The target is the catalytic chain of ferredoxin-thioredoxin reductase.

Target sequence: MKKQNLVSFPENLEAMRKFSETYAKRTGTFFCIDSSVTAVVIEGLARHKDQYGAPLCPCRHYEDKKAEISATYWNCPCVPMRERRECHCMLFLTPDNEFASDLQEIDKTTLTEQIS

Starting antibody Fv, with VH and VL each numbered sequentially: VH: QVQLVESGGGVVRPGRSLRLSCAASGFTDTNPKDNWVRQAPGKGLEWVAYIRPSVNVKYYRDSVKGRFTISRDDSKNTLYLQMNSLRTEDTAVYYCARLQHYYSKSLGKLVRSAVWGLGTTVTVSS VL: DIVMTQSPLSLSVTPGEPASISCRSSQSVLYANKFNFLDWYLQKPGHSPQLLIYLGSNRASGVPDRFSGSGSGTEYTLKISRVEAEDVGVYYCMQSLQYPRTFGQGTKLEIK

Folding the sequences together gives this model.
Amino acid sequence: MKKQNLVSFPENLEAMRKFSETYAKRTGTFFCIDSSVTAVVIEGLARHKDQYGAPLCPCRHYEDKKAEISATYWNCPCVPMRERRECHCMLFLTPDNEFASDLQEIDKTTLTEQIS
Amino acid sequence: QVQLVESGGGVVRPGRSLRLSCAASGFTDTNPKDNWVRQAPGKGLEWVAYIRPSVNVKYYRDSVKGRFTISRDDSKNTLYLQMNSLRTEDTAVYYCARLQHYYSKSLGKLVRSAVWGLGTTVTVSS
Amino acid sequence: DIVMTQSPLSLSVTPGEPASISCRSSQSVLYANKFNFLDWYLQKPGHSPQLLIYLGSNRASGVPDRFSGSGSGTEYTLKISRVEAEDVGVYYCMQSLQYPRTFGQGTKLEIK
Repeated sequence: MKKQNLVSFPENLEAMRKFSETYAKRTGTFFCIDSSVTAVVIEGLARHKDQYGAPLCPCRHYEDKKAEISATYWNCPCVPMRERRECHCMLFLTPDNEFASDLQEIDKTTLTEQIS
Repeated sequence: QVQLVESGGGVVRPGRSLRLSCAASGFTDTNPKDNWVRQAPGKGLEWVAYIRPSVNVKYYRDSVKGRFTISRDDSKNTLYLQMNSLRTEDTAVYYCARLQHYYSKSLGKLVRSAVWGLGTTVTVSS
Repeated sequence: DIVMTQSPLSLSVTPGEPASISCRSSQSVLYANKFNFLDWYLQKPGHSPQLLIYLGSNRASGVPDRFSGSGSGTEYTLKISRVEAEDVGVYYCMQSLQYPRTFGQGTKLEIK
């Protein structure tokens, strides 16, 4: 049975959710206490991956997204995150951050509800 | 209805130790972010130490590192500050404070929660 | 350490008139180009501090709307549109971006 396109979810949403969980656990970082921030960022990563083939950071303005994707600096996990643990989207938060939750897992139902 | 109550202050000579306690009641949060903040007589507020036990994080101001230890007993819902090698400059009123953010479903946004105790006085003098 | 500098250090205000207190940080306390990690506290005489403003501009629960916070980055302002007798005390800004957490020196507000 062919699925009708009644849902606007990005194709890579689950892949970015899994990536985010894996990366948070690997790096000892946590998701935001406001789960809607987490959901919006994962949606943005997934849409960029669908559209451009790479998870370019969704929280920045770019003059030329294709050029930025080729440069790789802002492809998630971006250089600031890898080198300094600075996630400008608030997706990966160090344990001392005021907005860090105790969570390293993202509930699928919560994610889909918050981006609908 | 939430409350923080400090105890354990007193007058001691330099080089001695005290342990401050902060009993918490009425909170539903199981993973608090607790602080000690002090205020010397006639002076401003000065942050001392922080603990977030759920992720095993502690921080101290430099002037107390190695002398003070923050800890929490979850079974007693009590925060501690063990103060060793006390100096005259440690003389202050010591507050415990639970300073954290939470997501309010009813407001649809992040909200700051700040609960302070009444303070306990530590005097370090010869 | 981030140094927080308040001005003025003392205010004397006639009831019903406005008051303004500034707080400057030695480096930006704006996180992720979105959140100002800057709180304002009031310590009334004989009391522990109480939160007035968080994240630069949000009023804490129960705080009257005559209190407002503004600013971004390194410069922040607390305003009281009409000072009342109950507003007497010492006002502190505090940054919560990094450890150690740091307070301004305090601004004592008195009624004329």

All structures and binding effects described here are predicted by computation rather than measured.

## Variant 1: VH position 33

Mutating VH lysine 33 to arginine is predicted to stabilize the complex. In CDR-H1, Lys33 hydrogen-bonds to the backbone of target Glu98. Arg33 instead lies against Glu98 and bonds to the backbone of target Asn97 and Ala100, while VH His101 gains a hydrogen bond to Glu98. The broad guanidinium group probably bridges this loop better than a single amine can. This variant becomes the parent.

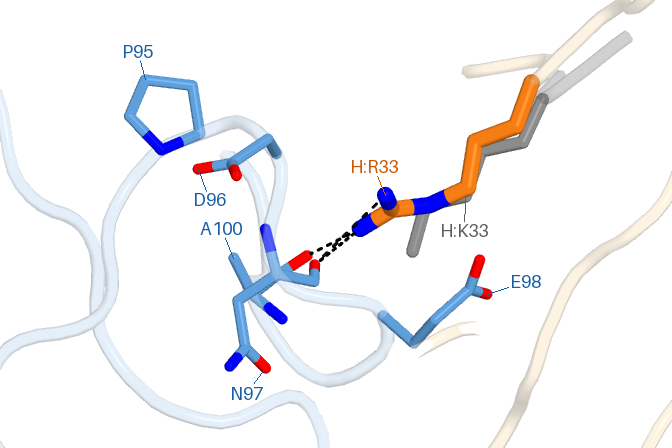
VH lysine 33 (gray) to arginine (orange), with target Asn97, Glu98, Ala100 and their neighbors in blue. Each close-up shows one of several predicted models, with close polar atoms joined by dashes; only those that persist from model to model count as bonds in the text.

## Variant 2: VL position 31

With VL tyrosine 31 changed to arginine, predicted binding is far weaker. This CDR-L1 tyrosine rests on target Met90 and Leu93 and hydrogen-bonds to the backbone of target Cys87. Arginine touches only target His88 and Met90, and VL Phe37 and Ser96 lose contact with target Glu98. A flexible, charged side chain appears to substitute poorly for a ring on this partly nonpolar surface. The parent is retained.

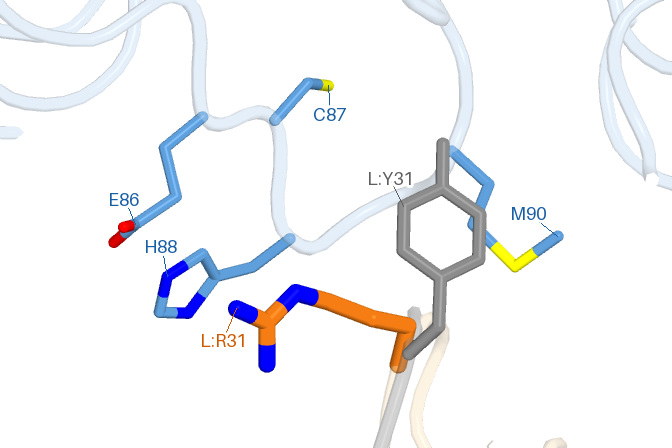
VL tyrosine 31 to arginine near target Cys87, His88 and Met90, with the parent overlaid on the new pose.

## Variant 3: VH position 110

The mutation of VH leucine 110 to isoleucine is computed to be favorable. Leu110, in CDR-H3, sits against target Ile33 and Phe99. Isoleucine keeps these contacts and also reaches target Asp34. Since the two side chains match in size and are both nonpolar, the gain likely comes from shape. Ile110 is carried forward.

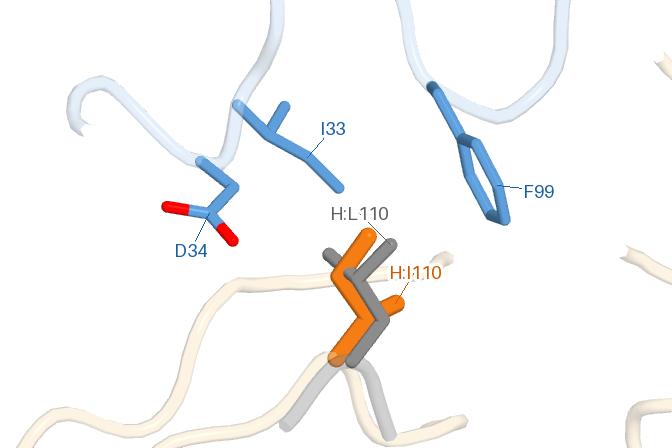
VH leucine 110 to isoleucine, beside target Ile33, Asp34 and Phe99.

## Variant 4: VL position 35

Changing VL phenylalanine 35 to isoleucine leaves computed binding about the same. The CDR-L1 ring covers target Met90 and Phe99, whereas isoleucine reaches only Phe99. VL Tyr31 also loses its contacts with target Asn97, but VL Ala32 now meets target His88, which may compensate. The parent keeps Phe35.

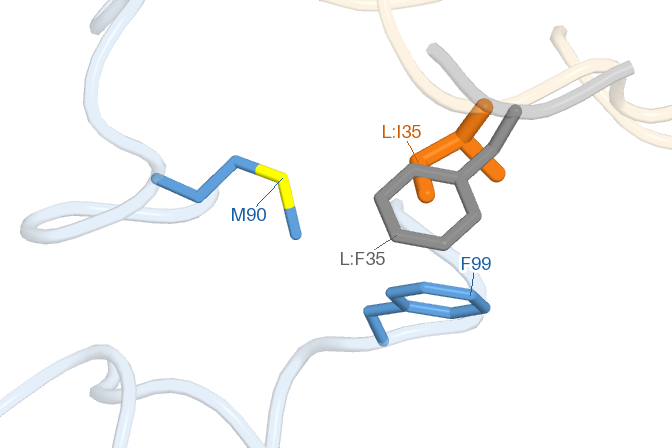
VL phenylalanine 35 to isoleucine, with target Met90 and Phe99.

## Variant 5: VH position 54

VH serine 54 to lysine is predicted to be roughly neutral. Ser54, in CDR-H2, touches target Asp102. Despite its complementary charge, lysine forms no lasting contact with the target, and VL Tyr31 loses its packing against target Asn97. The serine contact seems to contribute little. The mutation is not kept.

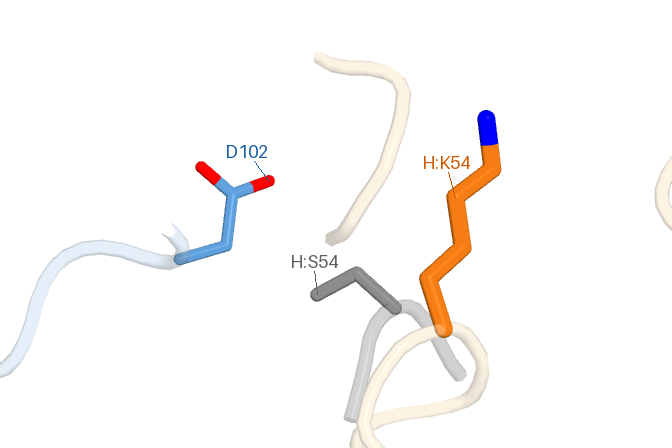
VH serine 54 to lysine, shown with target Asp102.

## Variant 6: VL position 31

When VL tyrosine 31 is mutated to arginine in the parent carrying VH Ile110, computed binding goes down. Here the tyrosine contacts target Met90 and Asn97, hydrogen-bonding to the latter, while arginine lies against target His88 and Met90. VL Ala32 gains a backbone hydrogen bond with His88, and VL Phe37 reaches Met90.

However, VL Phe37 and Ser96 again part from target Glu98, and VH Arg52 loses its bond to the backbone of target Ala100. The new contacts apparently do not repay the disturbance around Glu98. Tyr31 stays in the parent.

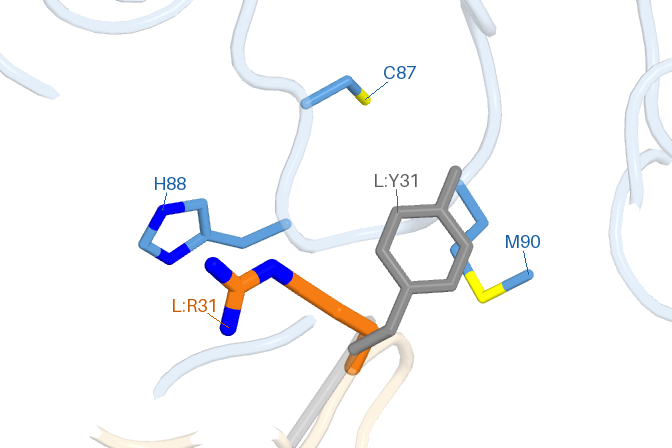
VL tyrosine 31 to arginine, with the parent superposed on the new pose beside target Cys87, His88 and Met90.

## Variant 7: VH position 57

Mutating VH valine 57 to leucine makes the antibody more likely to bind, by the model. Val57, in CDR-H2, contacts target Pro95, and the longer leucine extends to target Asp96 as well. The added reach plausibly buries more of this loop. Leu57 joins the parent.

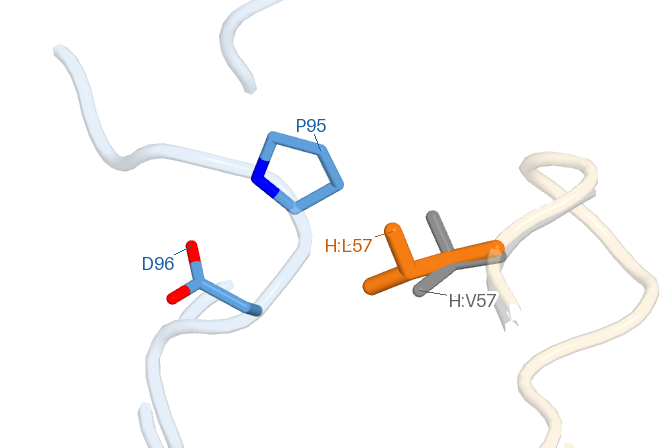
VH valine 57 to leucine, next to target Pro95 and Asp96.

## Variant 8: VH position 103

Predicted binding is essentially unchanged by VH tyrosine 103 to valine. Either side chain at this CDR-H3 position rests on target Asp34, and in the variant VH Val55 picks up a contact with target Asp102. A smaller nonpolar group thus seems able to stand in for the ring. The parent retains Tyr103.

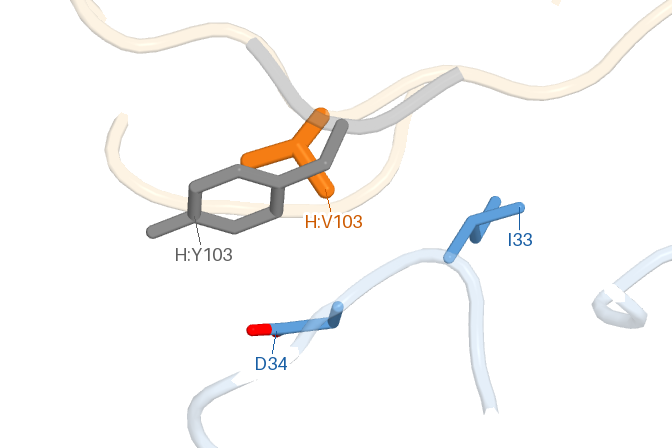
VH tyrosine 103 to valine, near target Ile33 and Asp34.

## Variant 9: VH position 31

VH asparagine 31 to lysine has little effect on computed binding. Asn31, in CDR-H1, lies against target Asp102 and hydrogen-bonds to it. Lysine stays in contact and replaces that bond with a salt bridge. The cost of desolvating the charges and ordering a long side chain may cancel the attraction. The parent is unchanged.

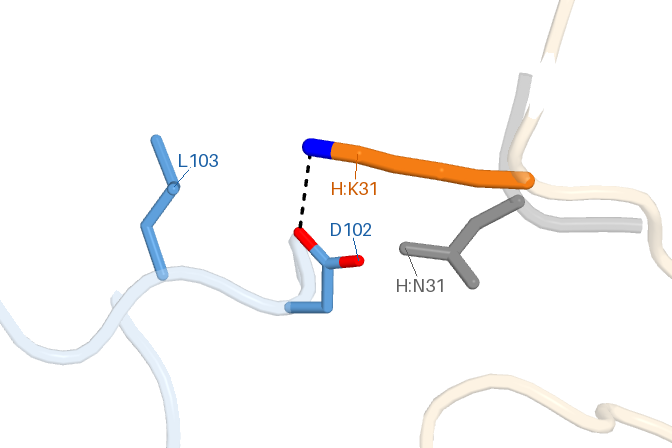
VH asparagine 31 to lysine, with target Asp102 and Leu103.

## Variant 10: VH position 31 and VL position 31

Together, VH asparagine 31 to aspartate and VL tyrosine 31 to phenylalanine are predicted to stabilize the complex. Lacking the hydroxyl, VL Phe31 gives up the hydrogen bond to target Asn97, but it still touches target Met90 and Asn97 and adds Leu93 and Phe99. VH Asp31 remains against target Asp102, though it loses the hydrogen bond and brings like charges close together.

Broader nonpolar packing in VL may outweigh repulsion in VH, but neither mutation is tested alone, so neither can be credited. Both are carried forward.

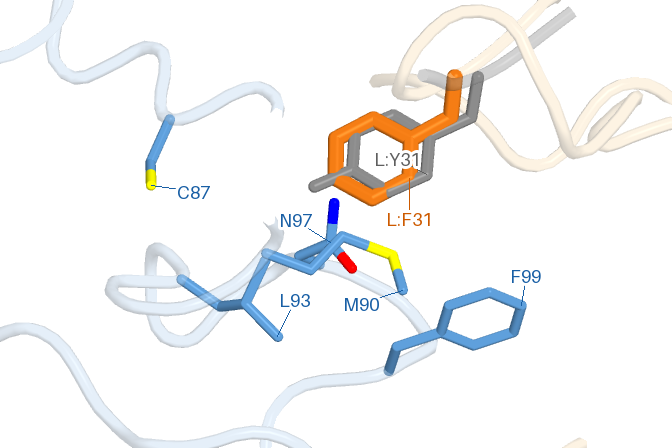
VL tyrosine 31 to phenylalanine, among target Cys87, Met90, Leu93, Asn97 and Phe99.

## Variant 11: VH position 54

Computed binding holds about level when VH serine 54 is changed to valine. In this parent, serine only grazes target Asp102. Valine settles against that residue while VH Asp31 loses its packing there, so one contact may simply replace another. Ser54 is retained.

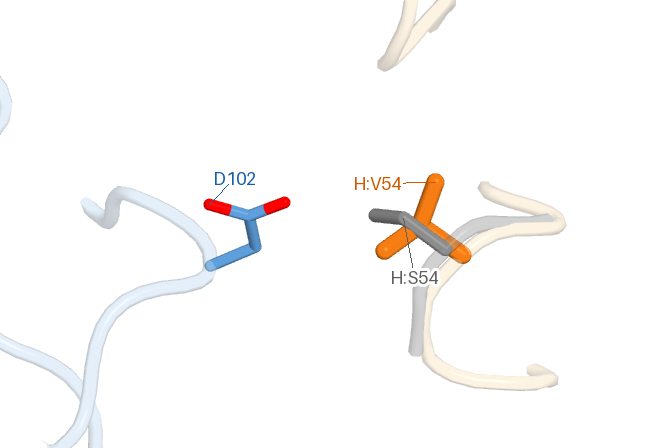
VH serine 54 to valine, beside target Asp102.

## Variant 12: VH position 103

VH tyrosine 103 to asparagine is computed to be unfavorable. Unlike tyrosine or valine, asparagine fails to hold contact with target Asp34. VH His101 loses its hydrogen bond and packing with target Glu98, roles that pass to VH Tyr102 and Gln100, and VH Ser54 replaces VH Asp31 against target Asp102. Nonpolar packing at position 103 may therefore help keep CDR-H3 in place. The mutation is dropped.

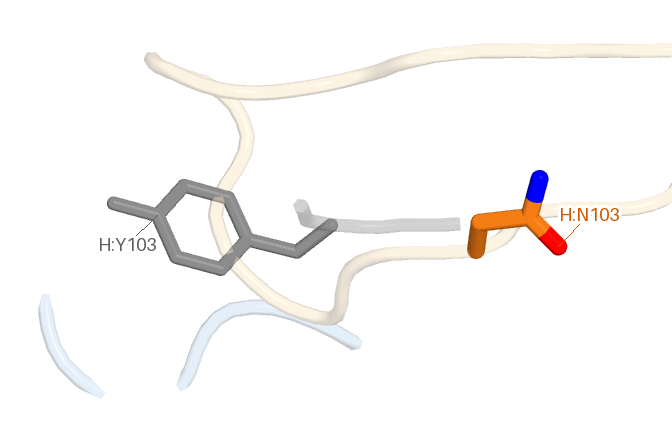
VH tyrosine 103 to asparagine, with the parent overlaid on the new pose and no target residue near enough to show.

## Variant 13: VH position 33

Mutating VH arginine 33 to aspartate is predicted to destabilize the complex severely. Arginine bonds to the backbone of target Asn97 and Ala100 and lies against target Glu98, whereas aspartate makes no persistent contact. VL Phe37 and Ser96 also separate from Glu98, with Phe37 now touching Asn97. Aspartate is probably too short, cannot donate the same hydrogen bonds, and may be repelled by this acidic loop. Arg33 stays.

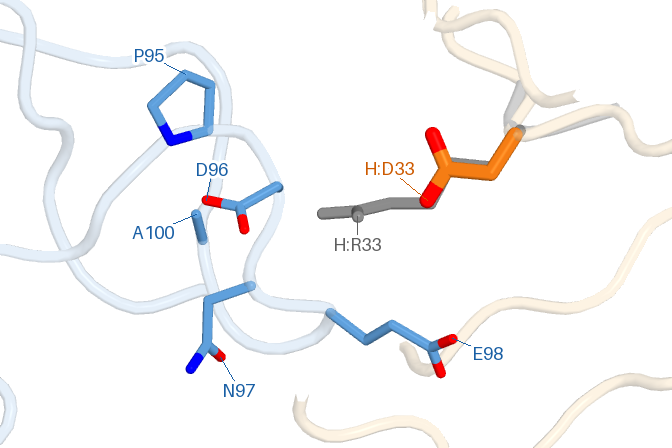
VH arginine 33 to aspartate, with target Pro95 through Glu98 and Ala100.

## Variant 14: VL position 101

With VL arginine 101 changed to lysine, the antibody is about as likely to bind, by the model. Arg101, in CDR-L3, forms a salt bridge with target Glu98 and a hydrogen bond to the backbone of target Asp96. Lysine keeps only the salt bridge, which suggests that charge is the main contribution here. The parent keeps Arg101.

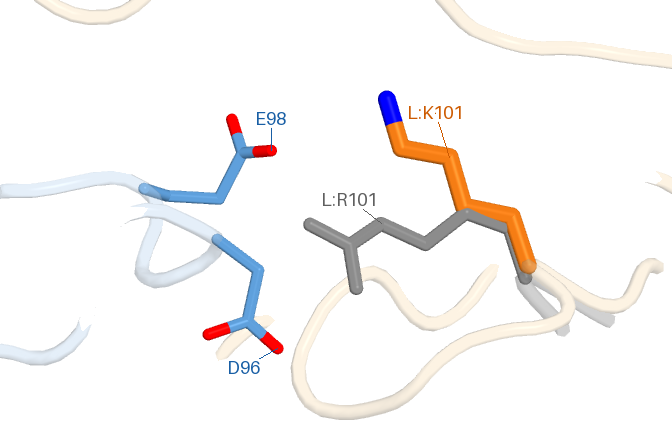
VL arginine 101 to lysine, near target Asp96 and Glu98.

## Variant 15: VH position 101

VH histidine 101 to tyrosine makes no clear difference to predicted binding. Both rings, in CDR-H3, rest against target Glu98 and Phe99. The histidine's hydrogen bond to Glu98 disappears, but VL Ser96 forms one to the same residue, possibly balancing the loss. The mutation is not adopted.

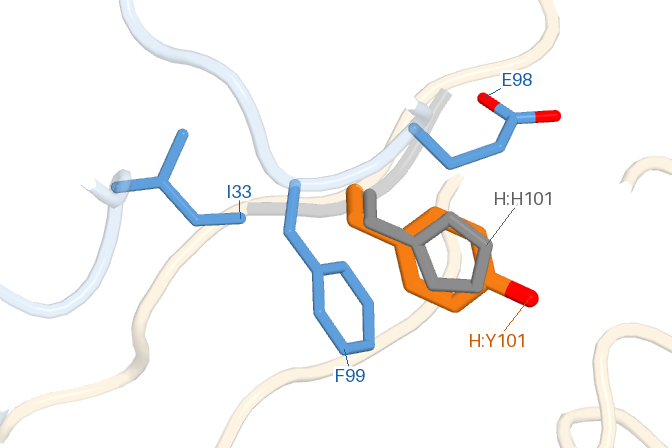
VH histidine 101 to tyrosine, with target Ile33, Glu98 and Phe99.

## Final design and target preferences

The best design is variant 10, which differs from the start by VH Asp31, Arg33, Leu57 and Ile110 and VL Phe31. Its predicted binding is far stronger than that of the starting antibody, and its interface is modelled with confidence.

Final sequence: VH: QVQLVESGGGVVRPGRSLRLSCAASGFTDTDPRDNWVRQAPGKGLEWVAYIRPSVNLKYYRDSVKGRFTISRDDSKNTLYLQMNSLRTEDTAVYYCARLQHYYSKSLGKIVRSAVWGLGTTVTVSS VL: DIVMTQSPLSLSVTPGEPASISCRSSQSVLFANKFNFLDWYLQKPGHSPQLLIYLGSNRASGVPDRFSGSGSGTEYTLKISRVEAEDVGVYYCMQSLQYPRTFGQGTKLEIK

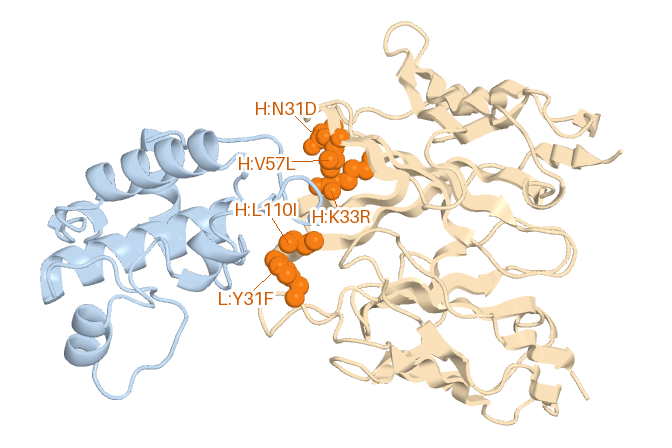
The final complex, with the target in pale blue, the antibody in pale orange and side chains that differ from the start as orange spheres.

The predictions favor a binder that meets the acidic target loop from Pro95 to Asp102 with well-placed hydrogen-bond donors and positive charges. VH Arg33 and Arg52 hold its backbone, while VH Arg112 and VL Arg101 pair with target Glu98. Arginine is preferred at VH 33, whereas lysine serves about equally at VL 101. Adding lysine near target Asp102, at VH 31 or 54, brings no computed gain.

Around this polar center, the model favors nonpolar packing: leucine at VH 57 over target Pro95 and Asp96, isoleucine at VH 110 against target Ile33, Asp34 and Phe99, and an aromatic ring at VL 31 beside target Met90. VH 103 accepts tyrosine or valine, VH 101 histidine or tyrosine, and VL 35 phenylalanine or isoleucine.

The predictions argue against aspartate at VH 33, arginine at VL 31 and asparagine at VH 103. Each sacrifices local contacts and also disturbs the way other antibody residues enclose target Glu98.